# Editing an antibody Fv against a PRD domain protein

The target, a PRD domain-containing protein from Loigolactobacillus rennini: MTNDDIMASPDIKKMIADAKYPSRTKQVFNFTLIEMKKKQLRPTHTQLLVLANHLSEMVTRSNEHQQLTAVDPKLFDQVSRSAMEIAEKVTNKIGDLAESEKYVLSIHFEAAKQKA

The starting antibody Fv: VH: QVQLVQSGAEVKKPGSSVKVSCKASGGNFNDFAYSWVRQAPGQGLEWMGWIAPEFLTINYAQKFQGRVIITADESSNTAYMELNSLKSEDTAVYYCAKSYVLYDSDSNGPLATAFDIWGQGTMVTVSS VL: DIVLTQTPLSLPVSLGDQASISCRSSQSLLNSKGNNYLHWYLQKPGQSPKLLIYKASNRASGVPDRFSGSGSGTDFTLKISRVEAEDLGVYFCSQNLQSDYITFGAGTKLELK

The predicted pose of the binder on its target:
């Protein structure tokens, strides 16, 4: 399934359209799909829906200058380098986010690496 | 700062059910995993199950499978634990506890991290 | 099932003593990446449990450095270098190696002589 096929999915389109900031959420979601493909991640459709919703919440926090609660980074030591790299790139793409955002986001990419 | 506030103490008859609530504040409700742990008077801790709403994951301890229902309501930032077919040995303090989700290829599925925030506990007394 | 055996079950101390509590697991808690899925909690009288140590040796936020955790695989130790009055209570080890079962040790009561 190509990224264009994912973006054309009716429920993905609805999730993005229902986001508080649809245009920016769409841009961030498409960027995220490109980065996941570079790392050969194969998320399920359900994982993509969950991810799209989480990204929409991150975009909202960025636009509205909200800070996610701090986390202890050592709780995330087992996250793979590839998952954390995607999370850093996406968090930086969104901008104006607490450091904790990359740790929480990285779990979505780690989940996509697991055998479905 | 994240806080978990639980519903008040309950007295129940054998054979009935109890539903305990756990309201989260100070963070994003969907980012957490919520475990339920009980402690009978003078006894140790017993894990009952957990829910991770954003990852669509619910697991129950085998001992409670079929009697416990764990749910979450994002709109109220509240997790719930319902225990059915109550017996006198179910008399305990019931805690909710918060963690994050992690994945490990050596595991049979997603894991909860260590329980870093606990609710105040809810005493449930089952007596005839 | 993974059984955690704590010793001793009761540990009488004087304030200022060093204390050492053992937790033994029936199965290795060490994963292929070097993480031990073993945690320590303190339950003070009348309170909820509080996280002390996670993944065998990491102190949780706000935990004094007189607490230290060590061990790997099946044998784990919690040490308190100088016991203070606020350290009294019941110490539990816990494991979470698998998603559908988490277990606790029976607890070690740290109490004054």

The site was largely helical. It included a stretch from target T46 to R61, a loop-rich segment from L68 to Q78, and a helix running from V104 through A111. Antibody residues carry a VH or VL label here, and numbering is sequential along each chain.

All effects on binding described below come from a model that predicts structures, as do the contacts, and none was measured in a laboratory. Each round was compared with the parent sequence, the best design up to that point.

## The VH loops and the target's helices

Round 1 made VH G27R/D31R in CDR-H1, where the glycine had grazed target T69 and the aspartate had rested against target V104. The variant ranked far lower, and the parent sequence was kept. The model could not place it on the target with confidence, so no new contacts could be read. Two long, positive side chains may have crowded the loop, or the glycine's flexibility may have been missed.

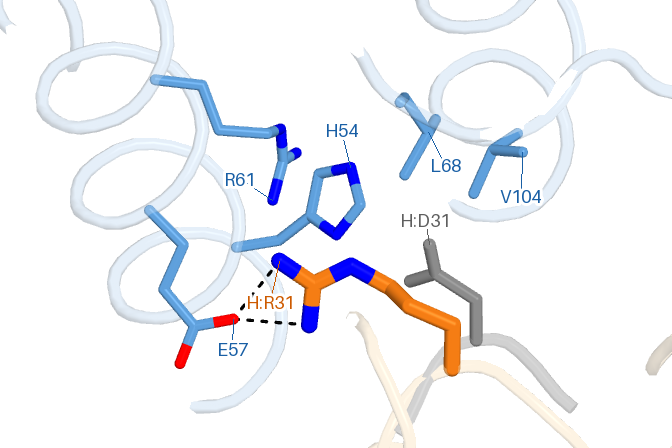
VH D31R, with the old side chain in gray, the new one in orange, and target H54, E57, R61, L68 and V104 in blue. Here and below, any dashes link polar atoms that lie close in one sampled model; a bond that most other predictions lack is treated as absent in the text.

Round 2 tried VH L56I/Y103L. The CDR-H2 leucine had only brushed target T46, while the CDR-H3 tyrosine had lain across target I107, E110, A111 and Q114. The pair was predicted to bind more weakly and was dropped. VH I56 made marginal contact with target T46 and V50, and VH L103 kept the tyrosine's partners except Q114. Losing a broad ring against the helix is a plausible cause, though neither edit was tested alone.

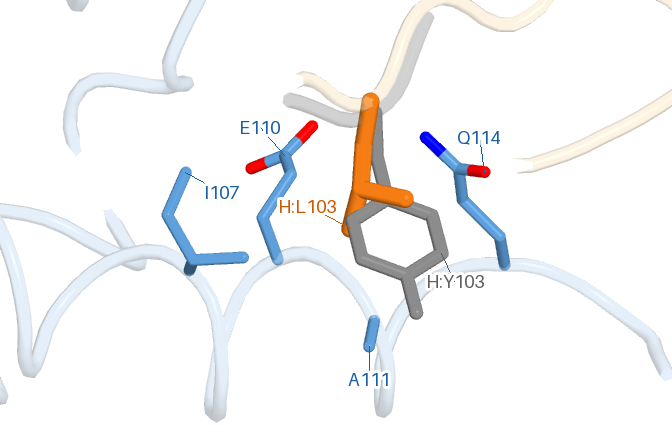
VH Y103L beside target I107, E110, A111 and Q114.

Round 3 made VH D31Y, replacing the aspartate next to target V104. This design was predicted to bind far more tightly and became the parent sequence. The tyrosine kept V104, added packing with target H54, E57, R61 and L68, and hydrogen-bonded to E57 and R61. Nearby, VH N28 traded its hydrogen bond to target E57 for contact with L68, and VH E54 gained a hydrogen bond to target H108.

Tyrosine probably suited this mixed surface because its ring could cover nonpolar atoms while its hydroxyl reached the charged pair. Removing a negative charge near target E57 may also have helped.

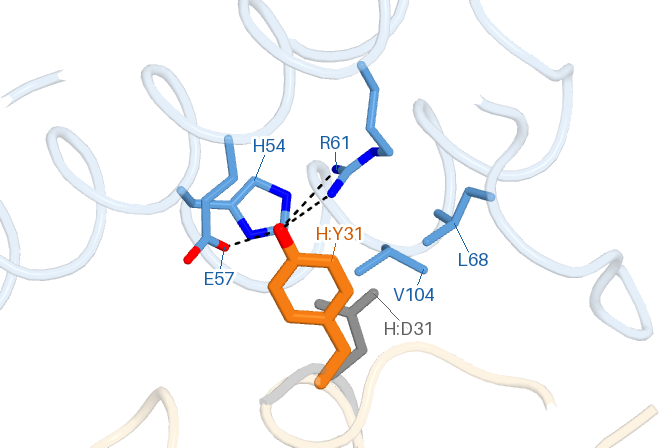
VH D31Y among target H54, E57, R61, L68 and V104.

## The second CDR of each chain

Round 4 introduced VL K55Q/N58Q in CDR-L2. The lysine had hydrogen-bonded to target Q78 and the backbone of target K74, and the asparagine had just skimmed K74. The result ranked far lower and was discarded. VL Q55 held no lasting contact, although VL Q58 hydrogen-bonded to target K74 and VL N35 settled against target Q78. The likeliest cost was losing the lysine's hydrogen bonds and its positive charge near target D77, but the other edit may have contributed.

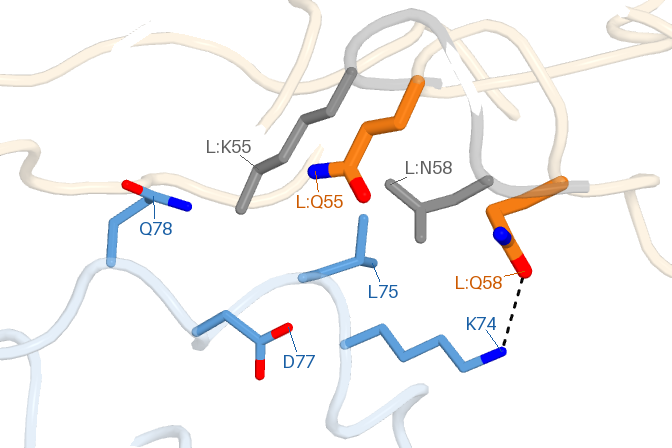
VL K55Q/N58Q with target K74, L75, D77 and Q78.

In round 5, VH F55T replaced a CDR-H2 ring that had leaned on target I107 and H108. The model predicted weaker binding, so the phenylalanine stayed. Threonine made only glancing contact with target V50, and VH E54 stopped packing against target H108. A short, polar side chain apparently could not cover the surface the ring had covered.

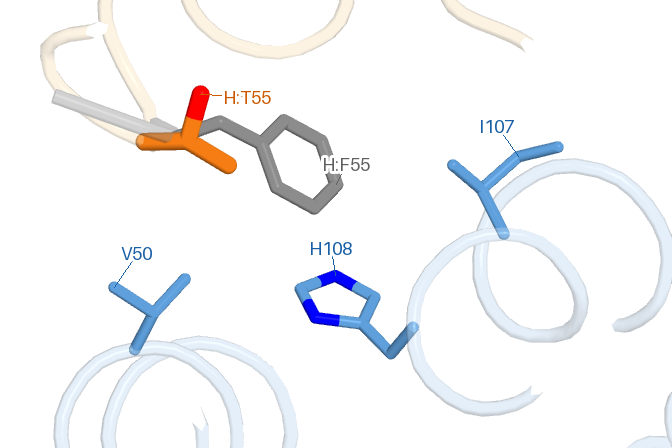
VH F55T near target V50, I107 and H108.

## The edges of CDR-H1, CDR-H3 and CDR-L1

Round 6 combined VH F32Y/A112V, in CDR-H1 and CDR-H3 respectively. Neither original residue had touched the target consistently. The pair ranked higher, and both edits entered the parent sequence. VH Y32 only grazed target T69, and VH V112 still had no regular partner, so the contacts did not explain the gain or show which edit mattered.

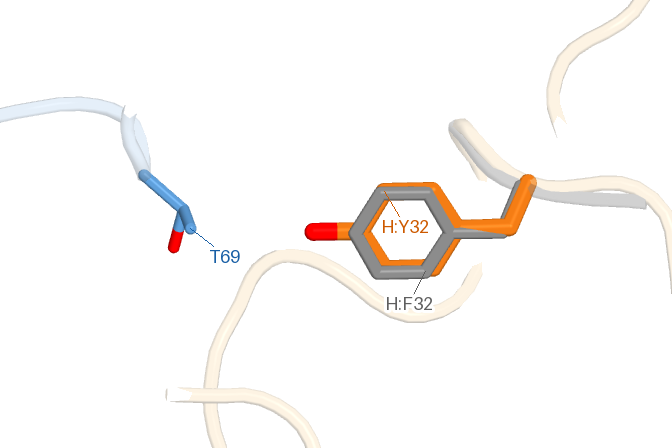
VH F32Y next to target T69.

Round 7 made VH P110Y, at a CDR-H3 proline with no stable target contact. Predicted to bind more tightly, this variant became the new parent sequence. The tyrosine reached target A111, while VH L102 gained contact with target F76 and VL K33 with target Q78. In exchange, VH V101 and VH Y103 came off target I107, and VL K55 lost its hydrogen bond to Q78. The benefit may have come from the ring's own packing, from the loop resettling without a rigid proline, or from both.

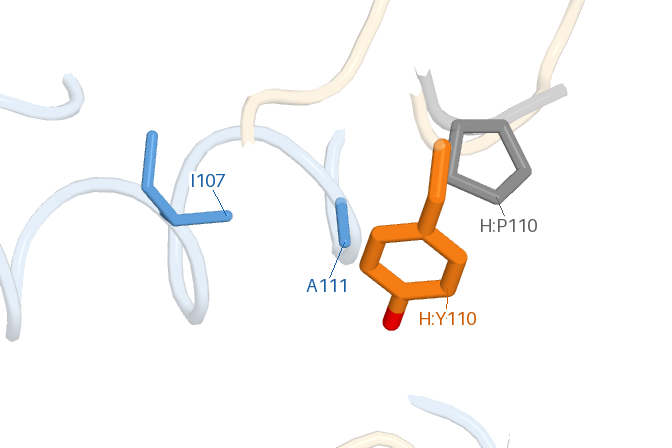
VH P110Y with target I107 and A111.

Round 8 paired VH Y32Q/VL N35S. The tyrosine had lightly touched target T69, as the CDR-L1 asparagine had target D77 and Q78. The ranking hardly moved, and neither edit was kept. VH Q32 had no persistent contact, whereas VL S35 packed against target Q78 and hydrogen-bonded to it. VH E74 also no longer sat close to the similarly charged target E57. Small gains and losses may have cancelled, or both positions may have mattered little.

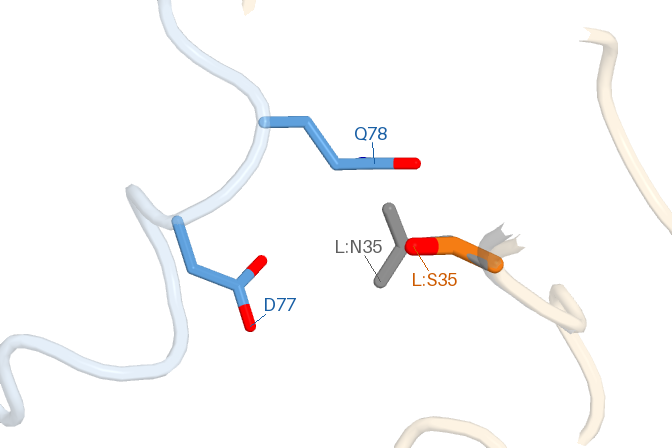
VL N35S beside target D77 and Q78.

## CDR-H2 and the CDR-H3 tyrosines

Round 9 tested VH L56Q/Y100E. The leucine had skirted target T46 and V50, and the tyrosine had nestled against target V71, L75 and F76. This variant ranked far below the parent sequence and was set aside. No reliable bound arrangement emerged. Glutamate is the natural suspect, since pressing a charge against a hydrophobic patch strips it of water without supplying a partner, but its effect was not isolated.

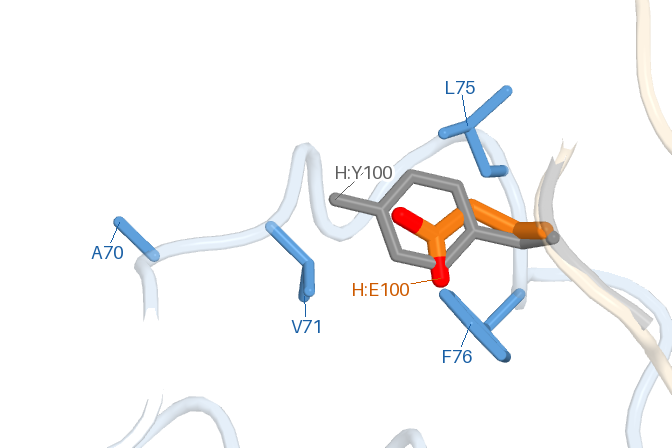
VH Y100E laid onto the earlier design's pose, with target A70, V71, L75 and F76.

Round 10 made VH Y103F, removing the hydroxyl from a ring that now rested on target E110 and A111. Predicted binding was essentially unchanged, and the tyrosine stayed. Phenylalanine kept both contacts, suggesting that the hydroxyl added little. Together with round 2, this hinted that the ring was the useful part, although that round had another edit and a different parent sequence.

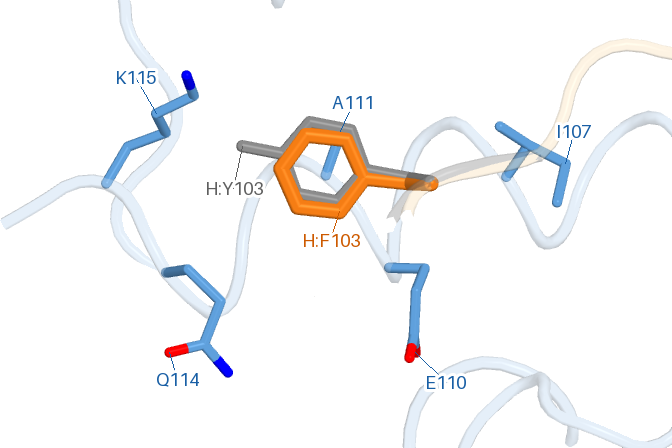
VH Y103F alongside target I107, E110, A111, Q114 and K115.

In round 11, VH L56F enlarged the leucine at the fringe of target T46 and V50. It ranked about level with the parent sequence and was not adopted. Both the new ring and VH E54 packed against V50. That extra contact was perhaps too peripheral to count for much.

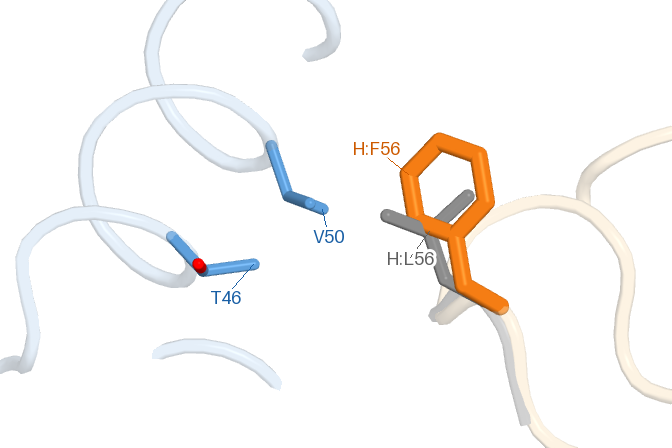
VH L56F near target T46 and V50.

## The VL framework and CDR-H3

Round 12 made VL Y54W, at a framework tyrosine that had hydrogen-bonded to target D72 and lain against K74 and L75. The variant was predicted to bind about as tightly as before, leaving the parent sequence in place. Tryptophan packed against the same residues but lost the hydrogen bond, so its larger surface may have offset the missing polar contact.

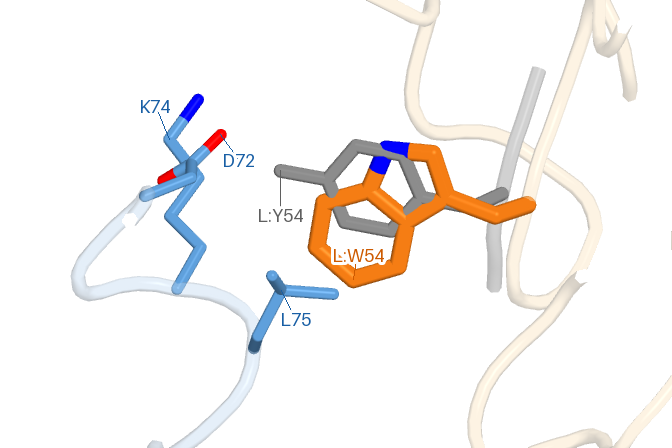
VL Y54W with target D72, K74 and L75.

Round 13 tried VH Y110M, exchanging the ring on target A111 for a flexible side chain. The design ranked lower, and tyrosine was retained. Methionine found no steady hold on the target, although VL K55 regained its hydrogen bond to target Q78. Since both designs lacked the proline, the ring itself probably supplied at least part of round 7's gain.

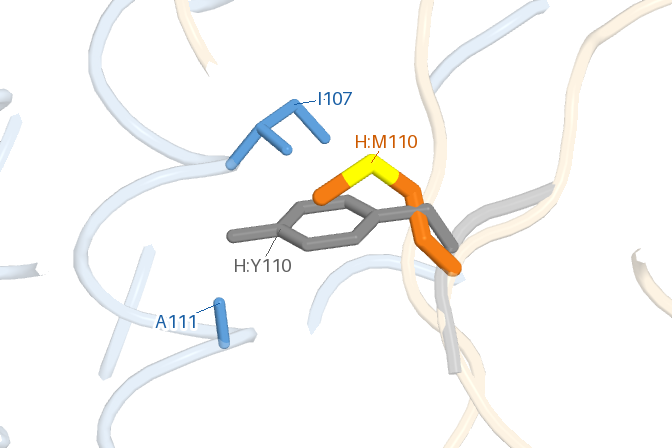
VH Y110M beside target I107 and A111.

Round 14 made VH L102V, shortening a leucine that had sat against target F76. There was little change in rank, and the edit was not carried forward. Valine contacted target F76, Q78 and I107, and VH Y110 also reached I107. The position seemed to accept either aliphatic side chain, and the added contacts brought no evident advantage.

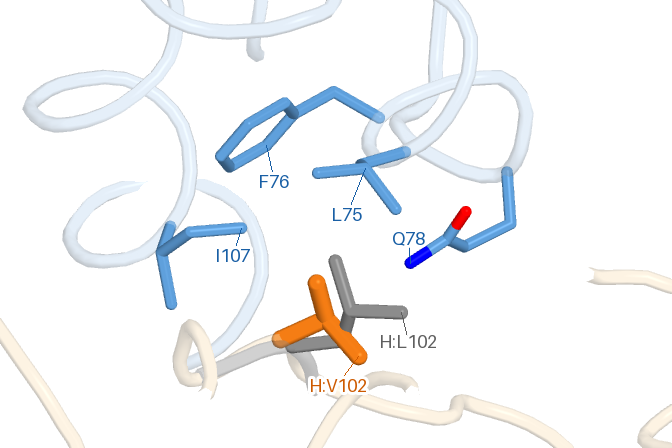
VH L102V among target L75, F76, Q78 and I107.

## The whole interface

The best design came from round 7. It carried VH D31Y/F32Y/P110Y/A112V with VL unchanged, had a confidently modelled interface, and was predicted to bind far more tightly than the starting Fv.

Its sequence: VH: QVQLVQSGAEVKKPGSSVKVSCKASGGNFNYYAYSWVRQAPGQGLEWMGWIAPEFLTINYAQKFQGRVIITADESSNTAYMELNSLKSEDTAVYYCAKSYVLYDSDSNGYLVTAFDIWGQGTMVTVSS VL: DIVLTQTPLSLPVSLGDQASISCRSSQSLLNSKGNNYLHWYLQKPGQSPKLLIYKASNRASGVPDRFSGSGSGTDFTLKISRVEAEDLGVYFCSQNLQSDYITFGAGTKLELK

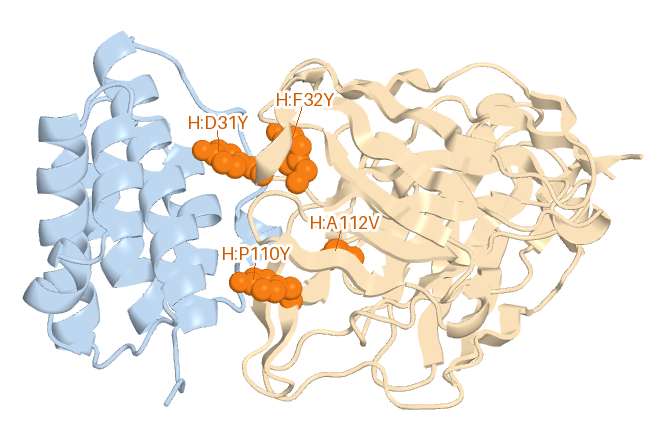
The final complex, with the target in pale blue, the Fv in pale orange, and side chains that differ from the start as orange spheres.

Against this target, the predictions favored aromatic side chains across the VH loops. The clearest case was tyrosine at VH 31, packing by target L68 and V104 while hydrogen-bonding to E57 and R61. Single edits also supported phenylalanine at VH 55, against target I107 and H108, and tyrosine at VH 110, against target A111.

Paired edits pointed less directly to keeping VH Y100 on the hydrophobic patch of target V71, L75 and F76, and a tyrosine or phenylalanine at VH 103. They also supported VL K55, which in the final model hydrogen-bonded to the backbone of target K74 and formed a salt bridge with D77. VH F32Y/A112V was favored as a pair, for unclear reasons.

The predictions tolerated similar hydrophobic or aromatic replacements in VH L56F, VH L102V and VL Y54W. They argued against giving up the rings at VH 55 and VH 110 and, less certainly, against paired arginines in CDR-H1, a negative charge facing the hydrophobic patch, and losing the positive charge at VL 55.